# Design review: a nanobody against a Balneolaceae MIP18 family-like protein

The target was a MIP18 family-like domain-containing protein from Balneolaceae, and the sequence used may be one domain of it.

Target sequence: MDSTPIDRRTIVRQLRDVIDPELGVNIVDLGLVYNILIGDDKVVLEYTVTTPGCPMRRYLQQEIEKALESIEEIDNYEAKIVWEPEWNVDMIKDDVEFFAHPPPQQRV

Starting nanobody (VHH): QLQLVESGGGLVQAGGSMRLSCAASGSVIIKMRGWHRQAPGKQRELVAAIRSGSTYYDDSVKGRFTISRDNTKNTVYLQMNSLKVEDTAVYYCARIRVRTLEPDYWGQGTQVTVSS

Predicted structure:
Amino acid sequence: MDSTPIDRRTIVRQLRDVIDPELGVNIVDLGLVYNILIGDDKVVLEYTVTTPGCPMRRYLQQEIEKALESIEEIDNYEAKIVWEPEWNVDMIKDDVEFFAHPPPQQRV
Amino acid sequence: QLQLVESGGGLVQAGGSMRLSCAASGSVIIKMRGWHRQAPGKQRELVAAIRSGSTYYDDSVKGRFTISRDNTKNTVYLQMNSLKVEDTAVYYCARIRVRTLEPDYWGQGTQVTVSS
Repeated sequence: MDSTPIDRRTIVRQLRDVIDPELGVNIVDLGLVYNILIGDDKVVLEYTVTTPGCPMRRYLQQEIEKALESIEEIDNYEAKIVWEPEWNVDMIKDDVEFFAHPPPQQRV
Repeated sequence: QLQLVESGGGLVQAGGSMRLSCAASGSVIIKMRGWHRQAPGKQRELVAAIRSGSTYYDDSVKGRFTISRDNTKNTVYLQMNSLKVEDTAVYYCARIRVRTLEPDYWGQGTQVTVSS
């Protein structure tokens, strides 16, 4: 099968457009993206939410799907919510600027 | 692993309507799917394709056929109205590679027969 390899950084860049509605920060900088698994012809994204009972989970799933849909190099994708490890504020990247907490410096 | 399963085919009189379904197995979303058809003795031809908000139709079916999809059911549909005898064919659902626009994975096909 002749296909151009997908660059993980392209996926991360697109996921930065997905904003957590509770905190107003993109899901990459919040540390909500746990794994990006790139196979021969599909991408599996494993992500989580800040609050397991949040009613906005469907909204976030839909926004992630739109982001993955927009990436030309991806033919198939799956966006899976995962619960382990449980998200906590220490997972926020160093360079996030949104409130008094010392944010981690952003990395790609 | 990935399976595409067509359903909904059968016998219909000319002028009638039929809806085909293409279900994909599992929770993997296929970004671009198309319906192709192959009449006896002819080459398989693209009839309609769908990708996020965009559709394509062959000129022979425009205005009569409508492709749609439902990601919650991982299913693509082909609504066929005003059917003609020349629409008689085996209809195949396929994954179409987004960058090359080439189909590279096919369902088993479902027969559509339009009688006069």

Numbering ran sequentially along each chain, without an antibody scheme. The site on the target was largely acidic, spanning a helix (Glu65, Leu68, Glu69), a loop (Ile71, Glu72, Ile74, Asp75), a strand (Asn76, Tyr77, Glu78) and a second loop (Asp41, Lys42). All structures and binding outcomes were computed, not measured.

In the starting model, the binder's CDR1 lay along the strand: Ser27 met target Glu78, Val28 met Asn76, and Ile29 paired backbones with Tyr77, while Lys31 reached into the preceding loop. Binder Ser52 and Arg69 contacted target Glu69. From CDR3, Arg95 engaged target Asp41, Arg97 and Val98 engaged Asp75, and Arg99 touched Thr4 and Glu73.

Each mutant was built on the best design so far, the incumbent, and compared with it. Swaps carried forward only when their mutant became the incumbent.

## The CDR loops around the acidic site

The I29M and R99K mutant showed reduced predicted binding. Binder Ile29 had rested against target Tyr77, and binder Arg99 had hydrogen-bonded to target Thr4. Although both swaps preserved chemical class, the mutant could not be placed reliably. Side-chain shape may have mattered, but the two effects could not be separated.

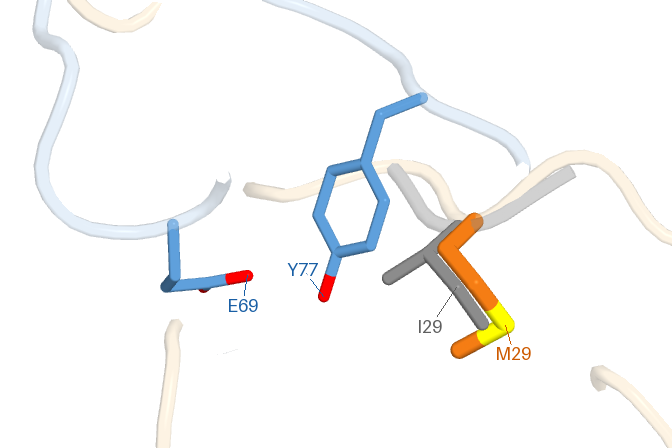
I29M near target Glu69 and Tyr77, with the old side chain gray, the new one orange and target residues blue. The close-ups each come from a single predicted structure, whose polar contacts are dashed; the text goes by what most predictions agree on, which may be fewer bonds.

Introducing V98R brought a predicted improvement in binding. In CDR3, valine had offered only a backbone hydrogen bond to target Asp75. Arginine formed a salt bridge with that aspartate and bonded to the target's Glu72 backbone, and binder Arg51 gained the same interactions. A long, positive hydrogen-bond donor plausibly suited this acidic loop. The mutant became the incumbent.

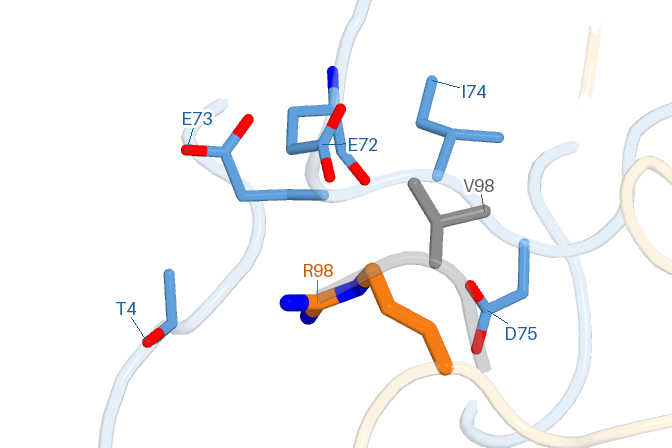
V98R beside target Thr4, Glu72, Glu73, Ile74 and Asp75.

With S52K and R99H, modelled engagement faded sharply. Ser52 in CDR2 had hydrogen-bonded to target Glu69, whereas lysine only grazed that region despite its complementary charge. Binder Arg99 had bonded to the backbone of target Met1 and leaned on Asp2, but histidine hardly reached either. Either lost hydrogen bond could have contributed.

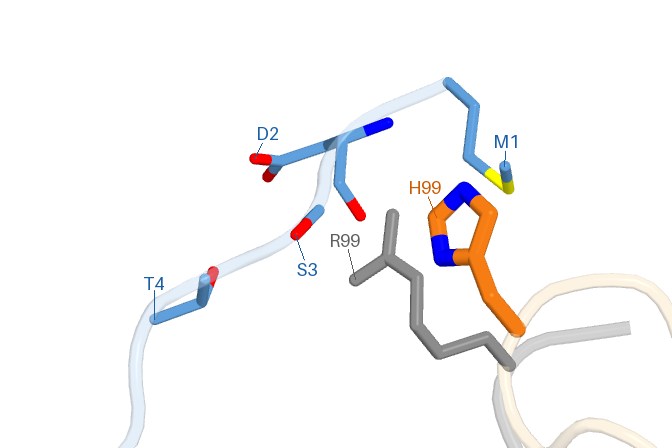
R99H beside target Met1, Asp2, Ser3 and Thr4.

## Loop positions at and behind the contact surface

The M32E and E102R mutant showed improved predicted binding and became the incumbent. Neither position, in CDR1 and CDR3 respectively, touched the target consistently before or after. Binder Arg98, however, moved its salt bridge from target Asp75 to Glu72 and settled against that glutamate. An indirect effect on loop shape was possible, though neither swap could be credited alone.

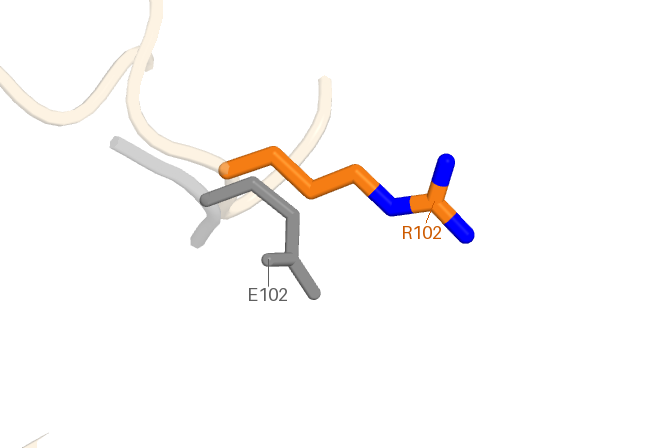
E102R, with no target residue close enough to draw.

Introducing G53T and P103G produced a steep decline in predicted binding. Neither Gly53 in CDR2 nor Pro103 in CDR3 had held a stable target contact, yet the mutant had no dependable docking arrangement. Contacts did not explain this, although glycine and proline both strongly influence which shapes a backbone can adopt.

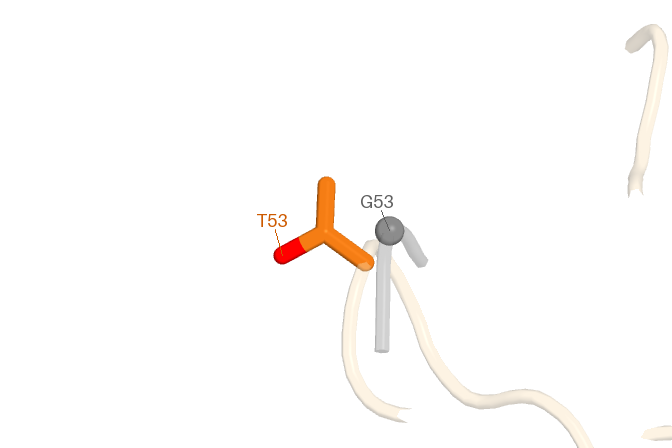
G53T, with no target residue within drawing range.

With K31Y and R95S, modelled engagement fell drastically, and no convincing complex emerged. Binder Lys31 had donated hydrogen bonds to the backbones of target Glu69, Ile71 and Ile74, an arrangement that a bulky tyrosine was unlikely to reproduce. Serine also lacked the charge and reach behind binder Arg95's salt bridge to target Asp41. Either swap might have been enough.

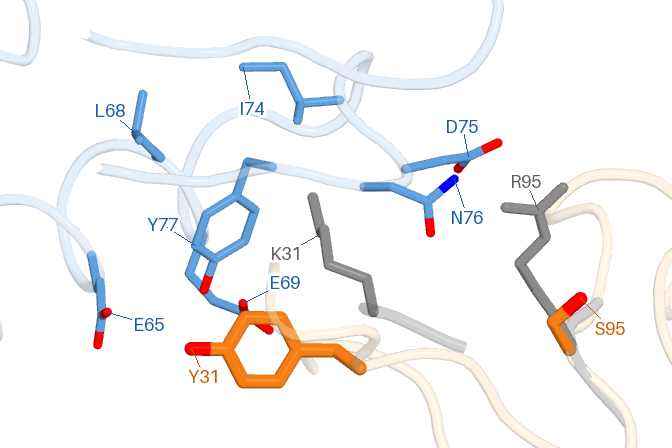
K31Y and R95S laid onto the incumbent's pose, near target Glu69, Ile74, Asp75 and Tyr77.

The P103G single mutant showed greatly reduced predicted binding. The position itself still made no lasting contact, but binder Arg97 lost its salt bridge to target Asp41, and binder Arg98 lost both its packing against target Glu72 and its backbone bond to Asp75. Proline's rigid ring probably kept CDR3 arranged for those interactions.

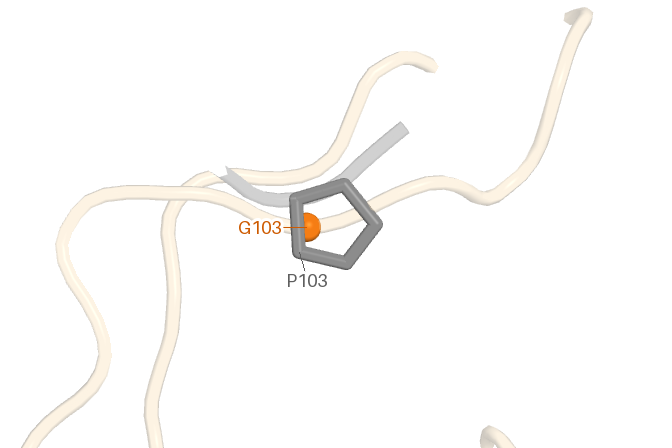
P103G, with no target residue near enough to show.

Introducing G53T and L101G gave a predicted improvement in binding, and both swaps were carried forward. Neither binder position held a target contact in either form. Binder Arg98 gained packing against target Glu73 while losing its salt bridge to Glu72, a trade that did not obviously explain the gain. Threonine was tolerated here, which further implicated P103G in the earlier pairing.

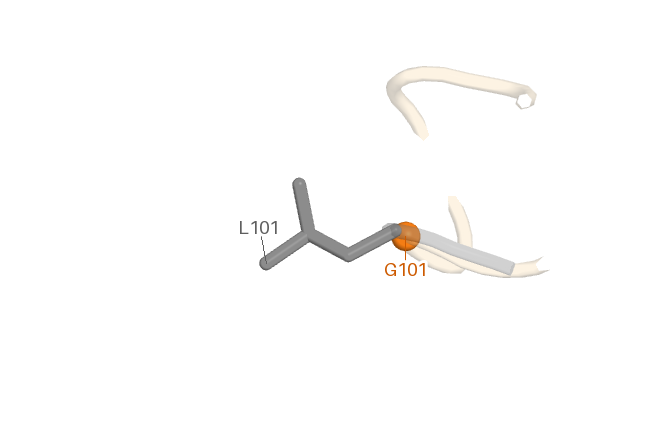
L101G, with no target residue close enough to appear.

## CDR1 on the strand and CDR3 on the loop

With I29N and R99A, modelled engagement faded severely, leaving no trustworthy pose. Binder Ile29 had lain against target Glu65 and Tyr77, whereas binder Arg99 by then only brushed target Asp75. Putting a polar amide in place of the hydrophobic side chain beside the tyrosine seemed the likelier cause, though it was not isolated.

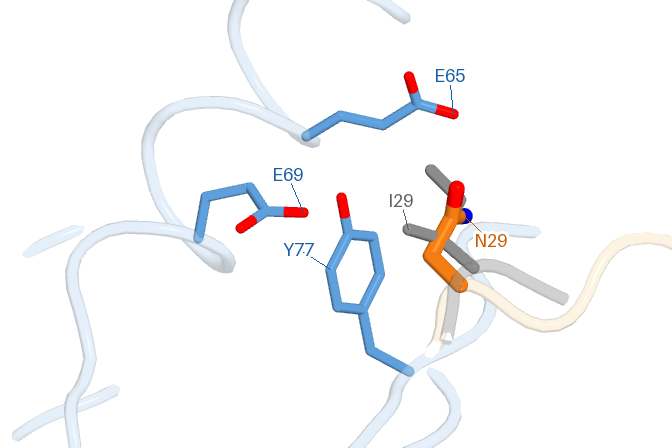
I29N near target Glu65, Glu69 and Tyr77.

The I29T and R98V mutant showed much weaker predicted binding and could not be docked with confidence. Threonine kept isoleucine's branching but offered less nonpolar surface to target Tyr77. Valine removed the long binder side chain that had reached target Glu73. Both parts of the interface may have suffered.

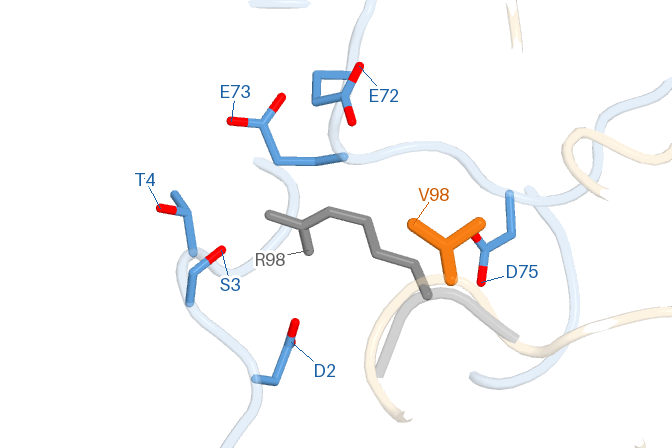
R98V laid onto the incumbent's pose, near target Thr4, Glu72, Glu73 and Asp75.

Introducing I30V and R98E caused a large decline in predicted binding, with no reliable placement. Binder Ile30 had only skimmed target Asp75 and Asn76, so shortening it looked mild. Glutamate at binder position 98, however, would have put negative charge beside target Glu72, Glu73 and Asp75. Repulsion was a plausible but unproven explanation.

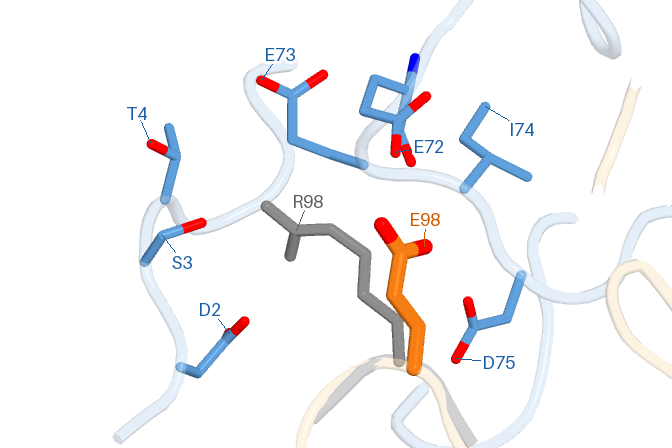
R98E laid onto the incumbent's pose, near target Glu72, Glu73 and Asp75.

With R98V alone, modelled engagement dropped steeply. Valine kept the backbone hydrogen bond to target Asp75 but no longer reached Glu73, and binder Arg51 lost its bonds to the backbones of target Glu72 and Ile74. New packing by binder Ser52 and Arg97 did not compensate. The side chain at 98 apparently also helped seat CDR2.

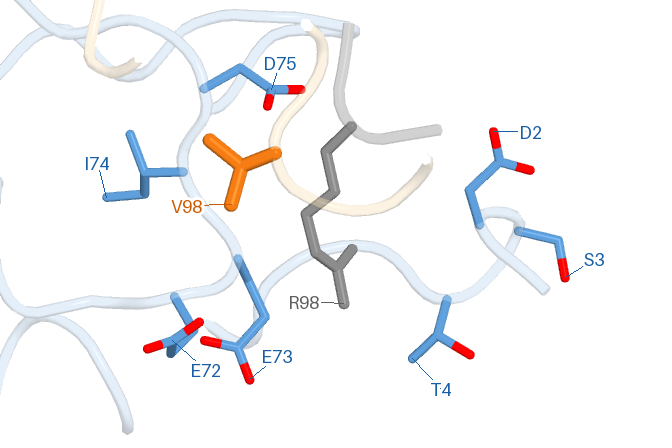
R98V beside target Thr4, Glu72, Glu73, Ile74 and Asp75.

The R97N and R98H mutant showed improved predicted binding and became the incumbent. Binder Arg97 had formed salt bridges with target Asp41 and Asp75 and bonded to the Asp40 backbone, while asparagine made no persistent contact. At position 98, histidine exchanged arginine's contacts for a hydrogen bond to target Glu72. Binder Arg51 also lost its bond to target Ile74. Contacts alone did not explain the gain, but CDR3 evidently did not need these arginines.

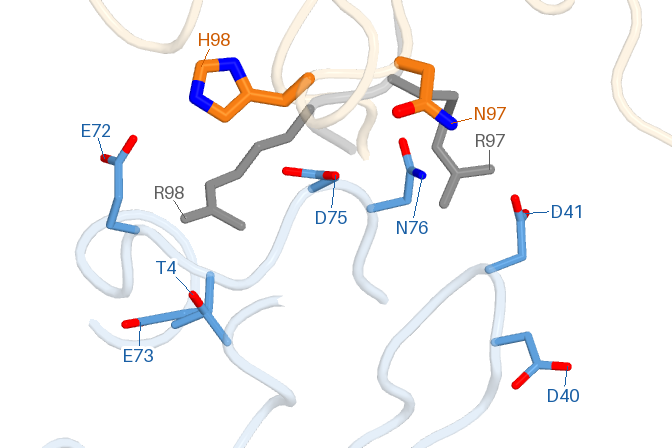
R97N and R98H near target Asp40, Asp41, Glu72, Glu73 and Asp75.

## The polar contacts of the three CDRs

Introducing S27N and K31N led to a sharp decline in predicted binding, and the pose became uncertain. Binder Ser27 had hydrogen-bonded to target Glu78, while binder Lys31 had reached the target's backbone carbonyls at the end of the helix. Asparagine can donate hydrogen bonds too, but it may have been too bulky at 27, or too short and uncharged at 31.

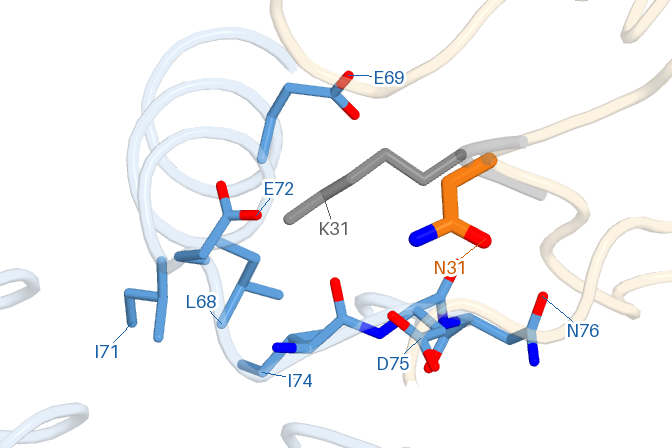
K31N laid onto the incumbent's pose, near target Glu69, Ile71, Ile74 and Asp75.

With R51S, modelled engagement faded greatly, and no credible complex remained. Arg51 in CDR2 had formed salt bridges with target Glu72 and Asp75 and bonded to the Glu72 backbone. A small, neutral serine presumably could neither span those acids nor offset their charge. Here a single swap accounted for the loss.

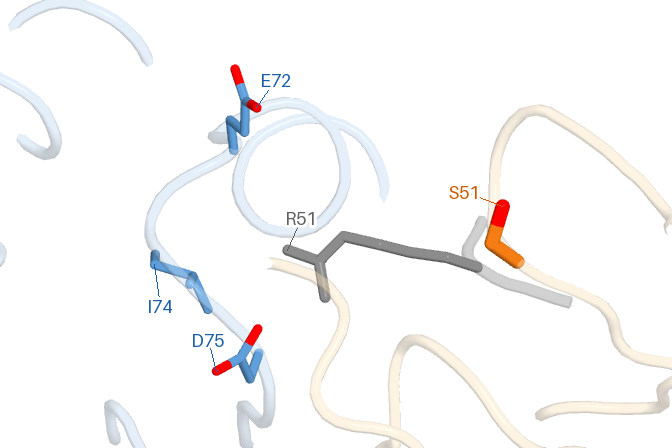
R51S near target Glu72, Ile74 and Asp75.

The R95E mutant showed far weaker predicted binding and found no well-defined pose. Arg95 in CDR3 had formed a salt bridge with target Asp41. Reversing its charge probably turned attraction into repulsion, although this did not establish whether a neutral residue would serve.

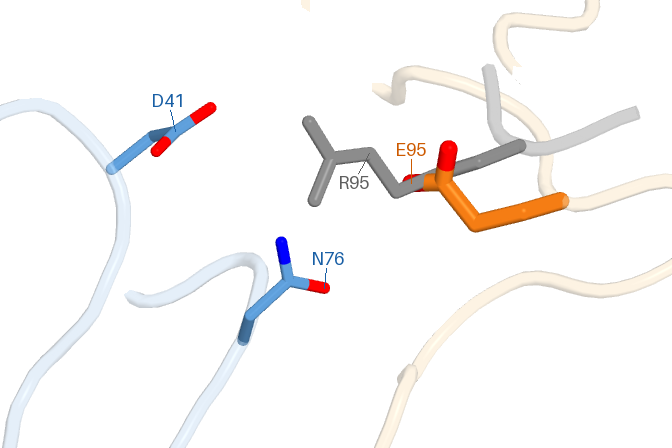
R95E near target Asp41 and Asn76.

## CDR1 against the strand and helix

Introducing V28Y and I30Y brought a large decline in predicted binding. Binder Val28 had sat against target Lys42 and Asn76, and tyrosine spread across Lys42, Val44, Tyr77 and Glu78. Binder Tyr30 pressed on target Asn76, which isoleucine had scarcely touched. However, binder Ile29 lost contact with target Glu65, and binder Arg95 lost its bridge to target Asp41. The added bulk seemed to displace more valuable interactions.

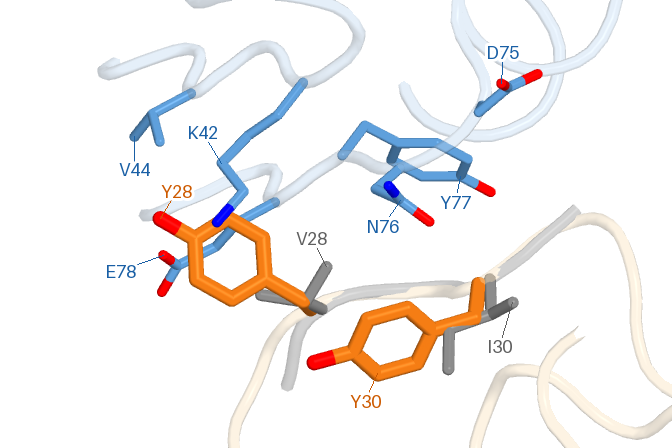
V28Y and I30Y near target Lys42, Val44, Asn76, Tyr77 and Glu78.

With I29R and R95H, modelled engagement weakened greatly. Binder Arg29 kept the backbone pairing and packing with target Tyr77 and formed a salt bridge with Glu65. Binder His95 hydrogen-bonded to target Asn76 instead of bridging to Asp41, and binder Val28 lost its packing against Asn76. The new salt bridge apparently did not offset these losses, though neither swap was tested alone.

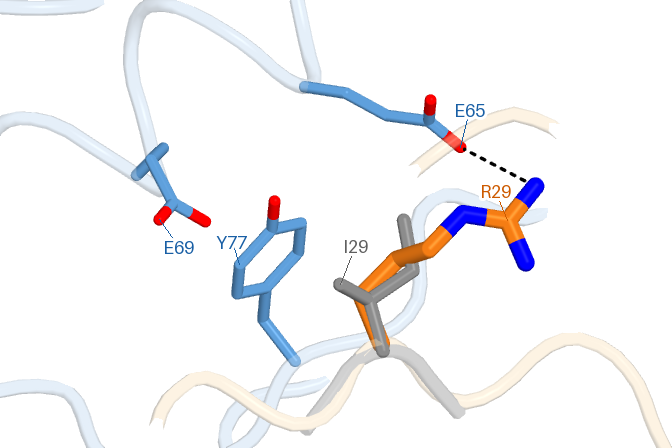
I29R near target Glu65, Glu69 and Tyr77.

## The whole interface

The best design was the incumbent established by R97N and R98H. Relative to the start it carried M32E, G53T, R97N, V98H, L101G and E102R. Its predicted binding was far better, and its interface was modelled with confidence.

Final sequence: QLQLVESGGGLVQAGGSMRLSCAASGSVIIKERGWHRQAPGKQRELVAAIRSTSTYYDDSVKGRFTISRDNTKNTVYLQMNSLKVEDTAVYYCARINHRTGRPDYWGQGTQVTVSS

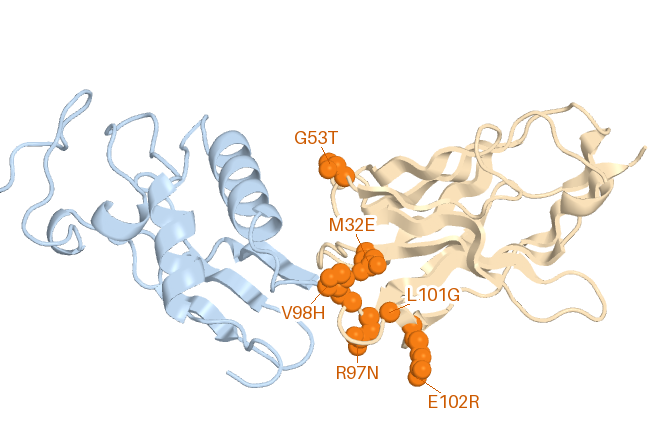
The final complex, with the target pale blue, the binder pale orange and side chains that differ from the start as orange spheres.

The predictions favored a CDR1 that paired backbones with target Asp75 and Tyr77. That loop carried a small hydrogen-bonding Ser27, aliphatic Val28 and Ile29, and Lys31 directed at the target's backbone carbonyls. Every mutant altering these positions fared worse, though always with a second swap present.

Placement of positive charge appeared to matter more than its amount. Single swaps supported binder Arg51 against target Glu72 and Asp75, and binder Arg95 against target Asp41. Binder Ser52 and framework Arg69 held target Glu69, though neither was tested alone. At binder position 98, the models preferred a hydrogen-bonding side chain, either arginine or histidine alongside Asn97, with Pro103 probably maintaining the loop's shape.

The predictions argued most directly against serine at binder position 51, glutamate at 95, valine at 98 and glycine at 103. Paired swaps also cautioned against an acid at 98, a long side chain at 52, and aromatic bulk or polar replacements in the aliphatic stretch of CDR1.